User: The target is a bacterial ASCH domain-containing protein, possibly a single domain of it: MPRNMSFSMTTQQMRKQTKTVTRRFGWNFLKAGEVVNVVEKTMGLRKGEKIKHLCQVKILSVRSEPLNAITQEDCAREGFPDMSPDNFVHMLVQHYRVDPTQSVNRIEFEFLP

The starting design is a 65-residue minibinder: MEEFLRFARRFERRANRIFDRFDEAIASASSERRKARLRRSFRRLLAGYNAAKAELEAIKRRLSQ

In silico complex, binder last:
């Protein structure tokens, strides 16, 4: 059964299917060809509310790289086409308070019908 | 080797769920004090995860020899 991956901060980009990569600290053993469920959120649900499944994606690649190695092309693929790489890194550094050289897993995917 | 790989995949699945929950919690926290606490816990988790991952990779390498 496919695993759920939360896109709570980029839900709209996933609805519009404009995001094709995501950077995560976990998911290290995810393999190319695997299918995952895209979900809106897993926390803060009201009583009786179910997890909202948005779509499914097929994993194309997973690689480890420093957070600050992101390119302008990948900023667009992350769903932030008008954001510079420095500003993208700053956003994540502020969110997590991690070092900008912290290793992350870059996960590339394609949308399934 | 099969039992080890099954354990490693199960470990990874649990970690991924916890990372996603921290993402959501940090994003939704109402105060900077709560955000700071969540960030500290997240960094501790990340450090522990990386250490455990390194151990699992070392075991996998030895079993493959």

What is the site like?

Reply: It is mostly loops, including target Phe25 to Lys31, plus a helical stretch from Gln94 to Tyr96. All structures and binding outcomes here are computed rather than measured. Each trial is compared with the parent sequence, meaning the best design so far, and only improvements carry forward.

User: The start has no reliable pose, so binder Arg13 in helix 1 has no assignable contacts. Does R13H retain, exceed or fall short of its binding?

Reply: It is predicted to retain it. The histidine hydrogen-bonds to target Arg3, without evident benefit.

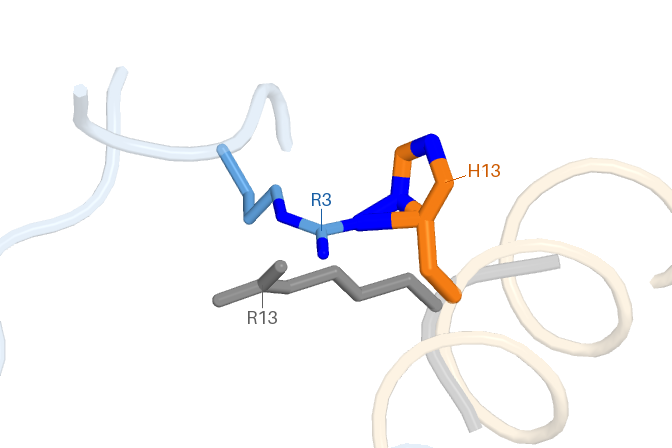
R13H beside target Arg3, with the old side chain gray, the new orange and target residues blue. Only one of the repeated predictions is pictured each time, with dashes for its possible hydrogen bonds; the text follows the consensus of the predictions, so the two can differ.

User: Still without a pose to consult, does A27S/R39Q, in helices 1 and 2 respectively, push affinity up or down?

Reply: Far up, in the prediction, making this the parent sequence. Binder Gln39 hydrogen-bonds to the backbone of target Gln94 and His95 and lies against Arg97, while binder Ser27 only grazes the surface. Removing a positive charge near Arg97 plausibly helps, though neither mutation is tested alone.

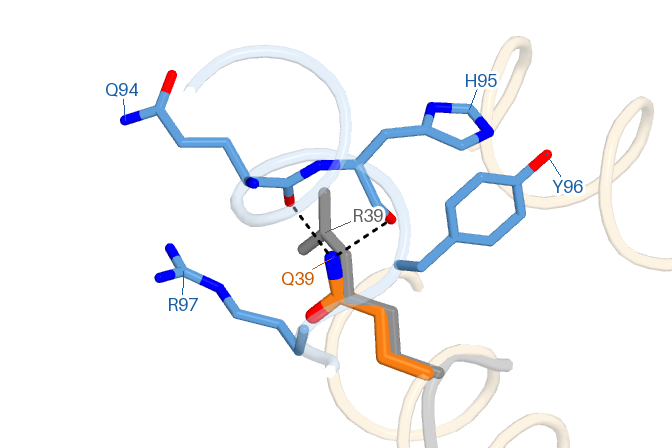
R39Q with target Gln94, His95, Tyr96 and Arg97.

User: In helix 1, binder Asn16 hydrogen-bonds to target Trp27's backbone, while Ala25 makes no lasting contact. Predict how N16K/A25W affects complex formation.

Reply: It is predicted to be strongly disfavoured, and no reliable pose remains. Losing the asparagine's bond may be responsible, but the bulky tryptophan could contribute.

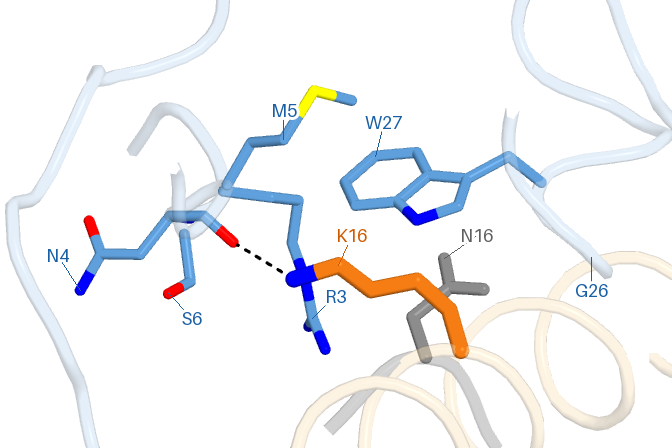
N16K near target Arg3, Gly26 and Trp27.

User: Binder Lys53 in helix 2 rests against target Asn28. K53V: good idea or bad?

Reply: Good idea; predicted affinity rises, and this becomes the parent sequence. Valine contacts target Asn28 and Phe29, probably suiting the aromatic ring better than charged lysine. Binder Glu12 also gains a salt bridge to target Arg3.

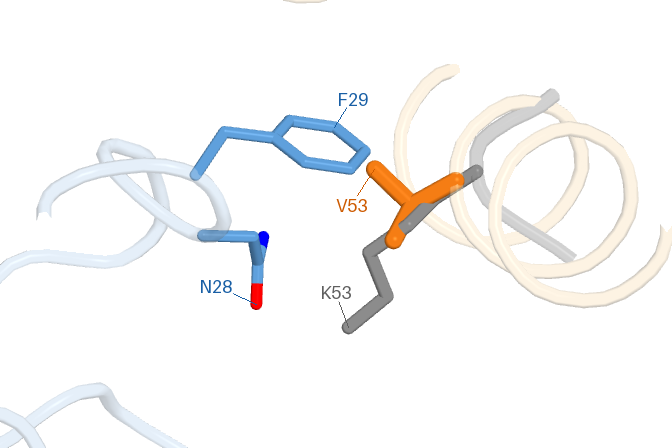
K53V with target Asn28 and Phe29.

User: In helix 1, binder Arg21 touches target Met43, and binder Glu24 hydrogen-bonds to target Thr42 and Met43. How does R21D/E24D compare with the parent sequence?

Reply: It retains the predicted binding. Binder Asp21 still touches Met43, while the shorter Asp24 loses steady contact, suggesting those bonds are dispensable.

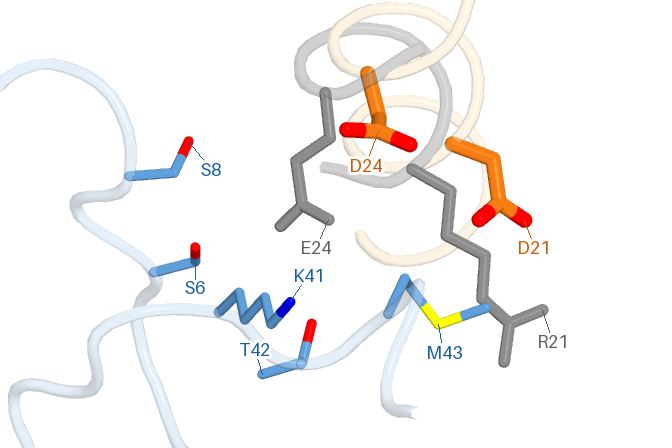
R21D/E24D near target Lys41, Thr42 and Met43.

User: Binder Glu12 in helix 1 pairs with target Arg3, and binder Tyr49 in helix 2 hydrogen-bonds to target Trp27 and Asn28. Does E12D/Y49N move affinity up or down?

Reply: Neither direction, the predictions suggest. Aspartate keeps the salt bridge, while asparagine only brushes Asn28, so the tyrosine seems to add little.

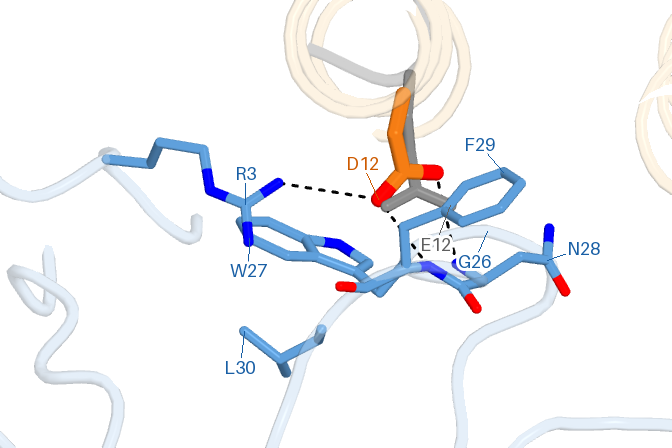
E12D with target Arg3 and Gly26 to Leu30.

User: Binder Asp23 in helix 1 contacts target Met9 and hydrogen-bonds to Tyr96. What does D23E do to complex formation?

Reply: It is predicted to leave it unaffected. Glutamate touches both residues but bonds to target Ser8 instead, perhaps an even trade.

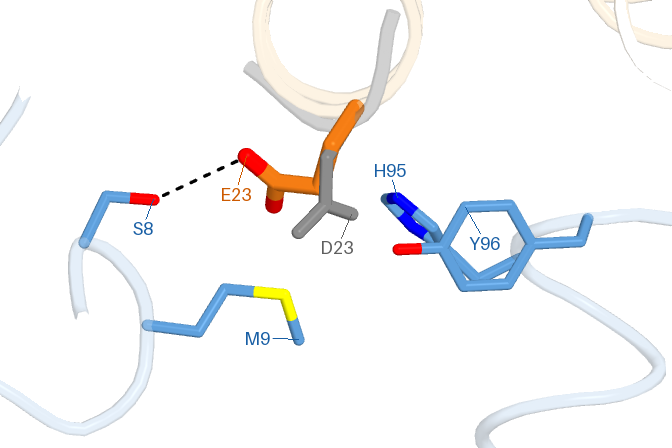
D23E with target Ser8, Met9, His95 and Tyr96.

User: Besides its hydrogen bonds, binder Tyr49 leans on target Gly26 and Asn28. Is Y49H a good or bad idea?

Reply: Good; modelled affinity rises, and it joins the parent sequence. Histidine keeps just the Asn28 bond, while binder Phe19 and Phe42 gain contacts with target Phe25 and Val98 respectively. The smaller ring may let the helices settle while, unlike asparagine, still holding Asn28.

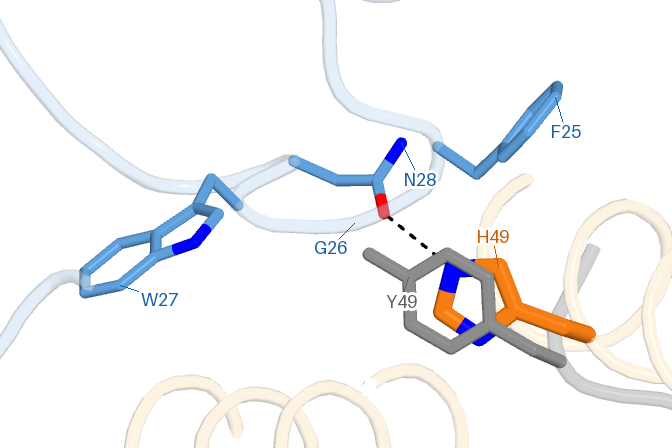
Y49H beside target Phe25 to Asn28.

User: Binder Asn16 bonds to target Trp27, and binder Ser27 grazes target His95. Does N16S/S27V match, exceed or fall short of the parent sequence?

Reply: Its predicted binding falls short. Serine keeps the backbone bond and valine meets target Met9, but hydrogen bonds to target Phe29 and Thr42 disappear elsewhere. Either mutation could be responsible.

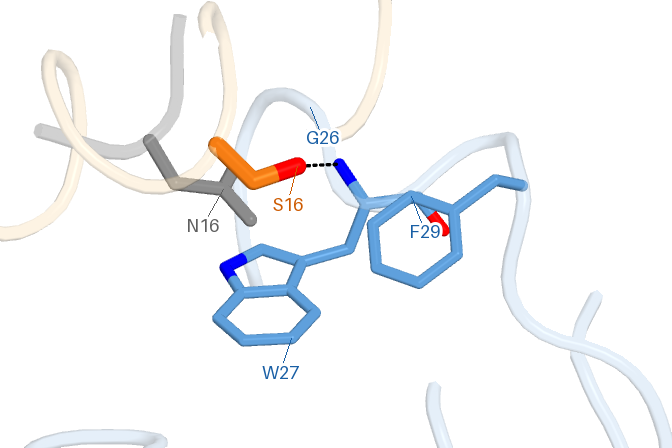
N16S with target Gly26, Trp27 and Phe29.

User: Binder Glu12 engages target Arg3 and the backbone of Asn28 and Phe29. Does E12D alone raise or lower affinity?

Reply: Neither, as computed. Aspartate preserves these interactions, so the carboxylate seems to matter more than side-chain length.

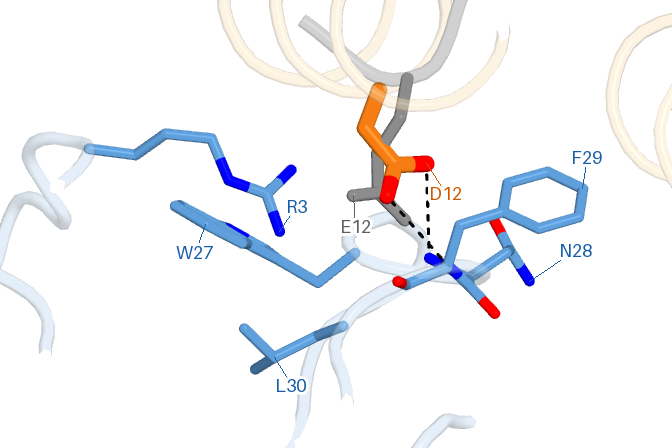
E12D with target Arg3 and Trp27 to Leu30.

User: Binder Phe19 in helix 1 sits against target Phe25 and Gly26. Predict the effect of F19H.

Reply: Complex formation is predicted to be strongly disfavoured. Histidine contacts target Arg24, Phe25 and Tyr96, even bonding to Phe25's backbone. This aromatic patch probably prefers a nonpolar ring to an extra hydrogen bond.

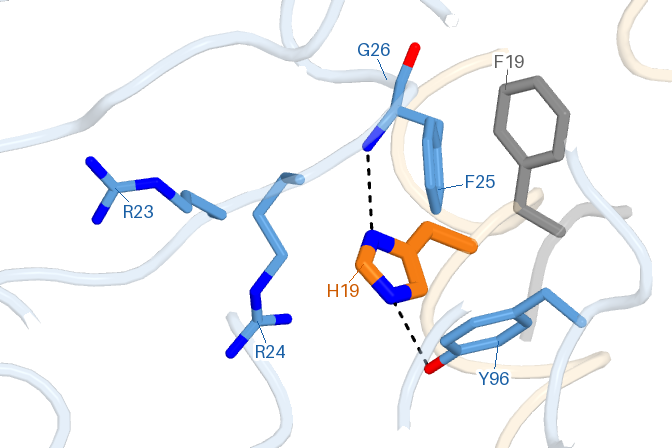
F19H among target Arg24, Phe25, Gly26 and Tyr96.

User: Binder Arg17 in helix 1 touches target Met43, and binder Lys60 in helix 2 lies near target Lys31. R17I/K60Q: good or bad?

Reply: Neither, really; predicted binding holds steady. Isoleucine makes no lasting contact, and glutamine skims target Phe29. Reduced charge repulsion might offset the lost contact, or both may be minor.

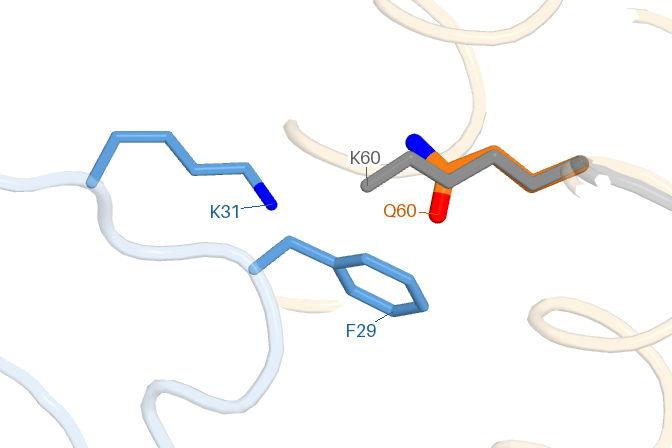
K60Q with target Phe29 and Lys31.

User: In helix 1, binder Ala8 touches target Phe29, and binder Asp23 now hydrogen-bonds to target His95 and Tyr96. How does A8I/D23N measure up?

Reply: It exceeds the parent sequence in predicted binding and replaces it. Isoleucine offers Phe29 a larger nonpolar surface, asparagine keeps the His95 bond, and binder Val53 regains contact with Phe29. Better covering of that ring is a plausible reason, but the mutations' contributions cannot be separated.

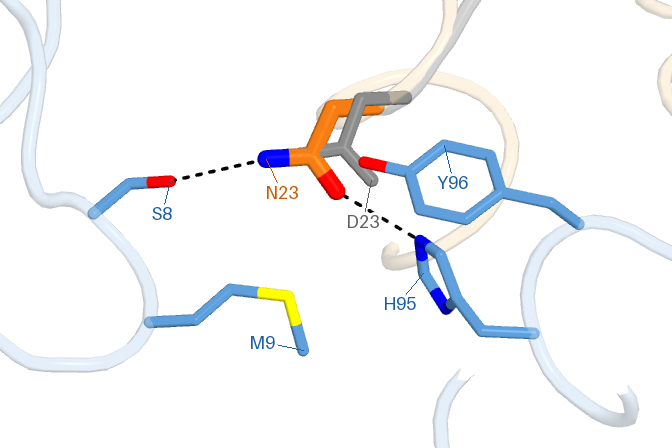
D23N with target Ser8, Met9, His95 and Tyr96.

User: Binder Asn16 still holds target Trp27, while Ser41 in helix 2 has no steady partner. Does N16S/S41A send affinity up or down?

Reply: Down, by prediction. Binder Ser16 keeps the bond and Ala41 stays uninvolved, but Ile8 loses target Phe29. Both variants containing N16S fare worse, which casts suspicion on it without isolating it.

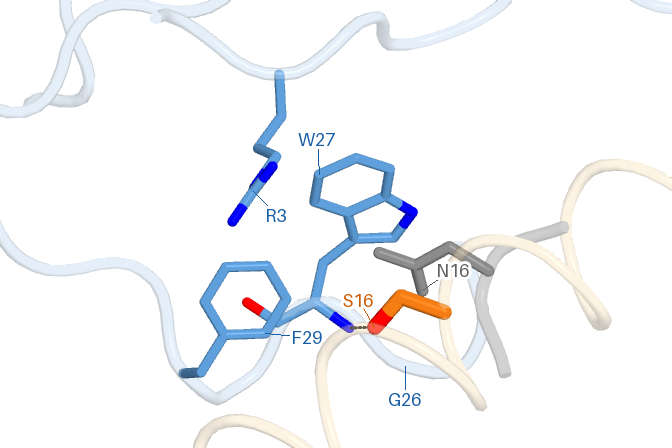
N16S near target Arg3, Gly26, Trp27 and Phe29.

User: Binder Arg17 now only brushes target Met43, and Leu56 in helix 2 rests on target Phe29. What is expected of R17Y/L56R?

Reply: Complex formation is expected to be strongly disfavoured. Neither new residue makes steady contact, and binder Ile8 also leaves Phe29. Stripping nonpolar cover from that ring is the likely cause, although the tyrosine may contribute.

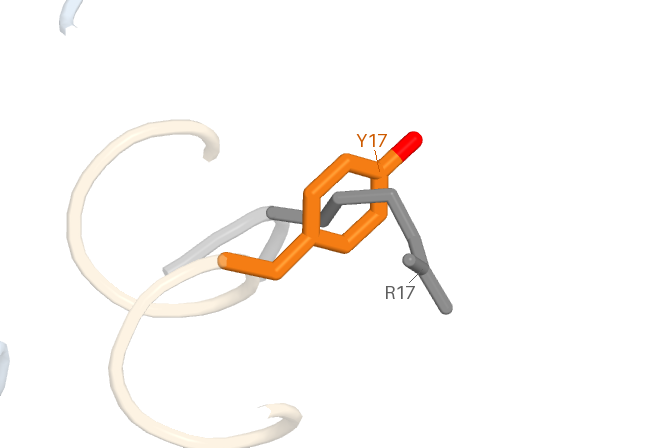
R17Y, with no target residue close enough to draw.

User: Binder Glu24 lies against target Met43. E24R: good idea or bad?

Reply: Bad idea; predicted binding drops sharply. Arginine finds no steady partner, the pose shifts, and binder Glu12 loses its salt bridge to target Arg3. Since aspartate is tolerated here without contacts, reversed charge or added bulk seems the problem.

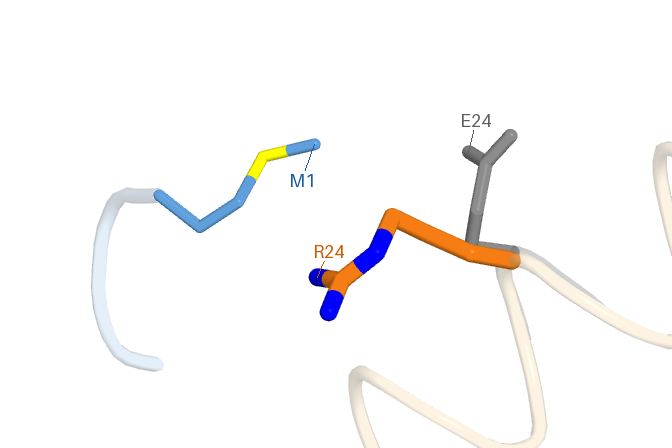
E24R near target Met1, with the old binder laid onto the new pose.

User: Which design ranks best overall?

Reply: The one carrying A8I/D23N/A27S/R39Q/Y49H/K53V, predicted to bind far better than the start: MEEFLRFIRRFERRANRIFDRFNEAISSASSERRKARLQRSFRRLLAGHNAAVAELEAIKRRLSQ

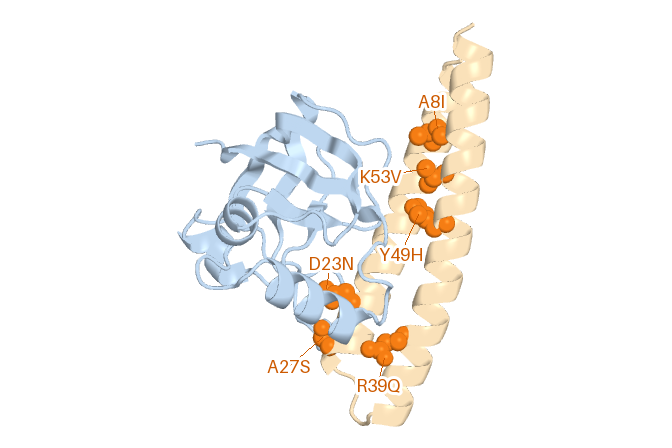
The final complex, with the target pale blue, the binder pale orange and side chains differing from the start as orange spheres.

User: What does this target want from a binder?

Reply: The predictions favour nonpolar cover for two target rings: binder Ile8, Val53 and Leu56 around Phe29, and binder Phe19, Phe42 and Leu46 around Phe25.

They also favour polar groups that reach the target's backbone: glutamate or aspartate at binder position 12, which also pairs with target Arg3, asparagine at 16 for target Trp27, and glutamine at 39 for target Gln94 and His95. At binder position 49, histidine facing target Asn28 does best among the residues tried.

They argue against histidine at binder position 19 and arginine at 24 and, less certainly because the mutations come in pairs, against replacing Asn16 or putting arginine at 39 or 56.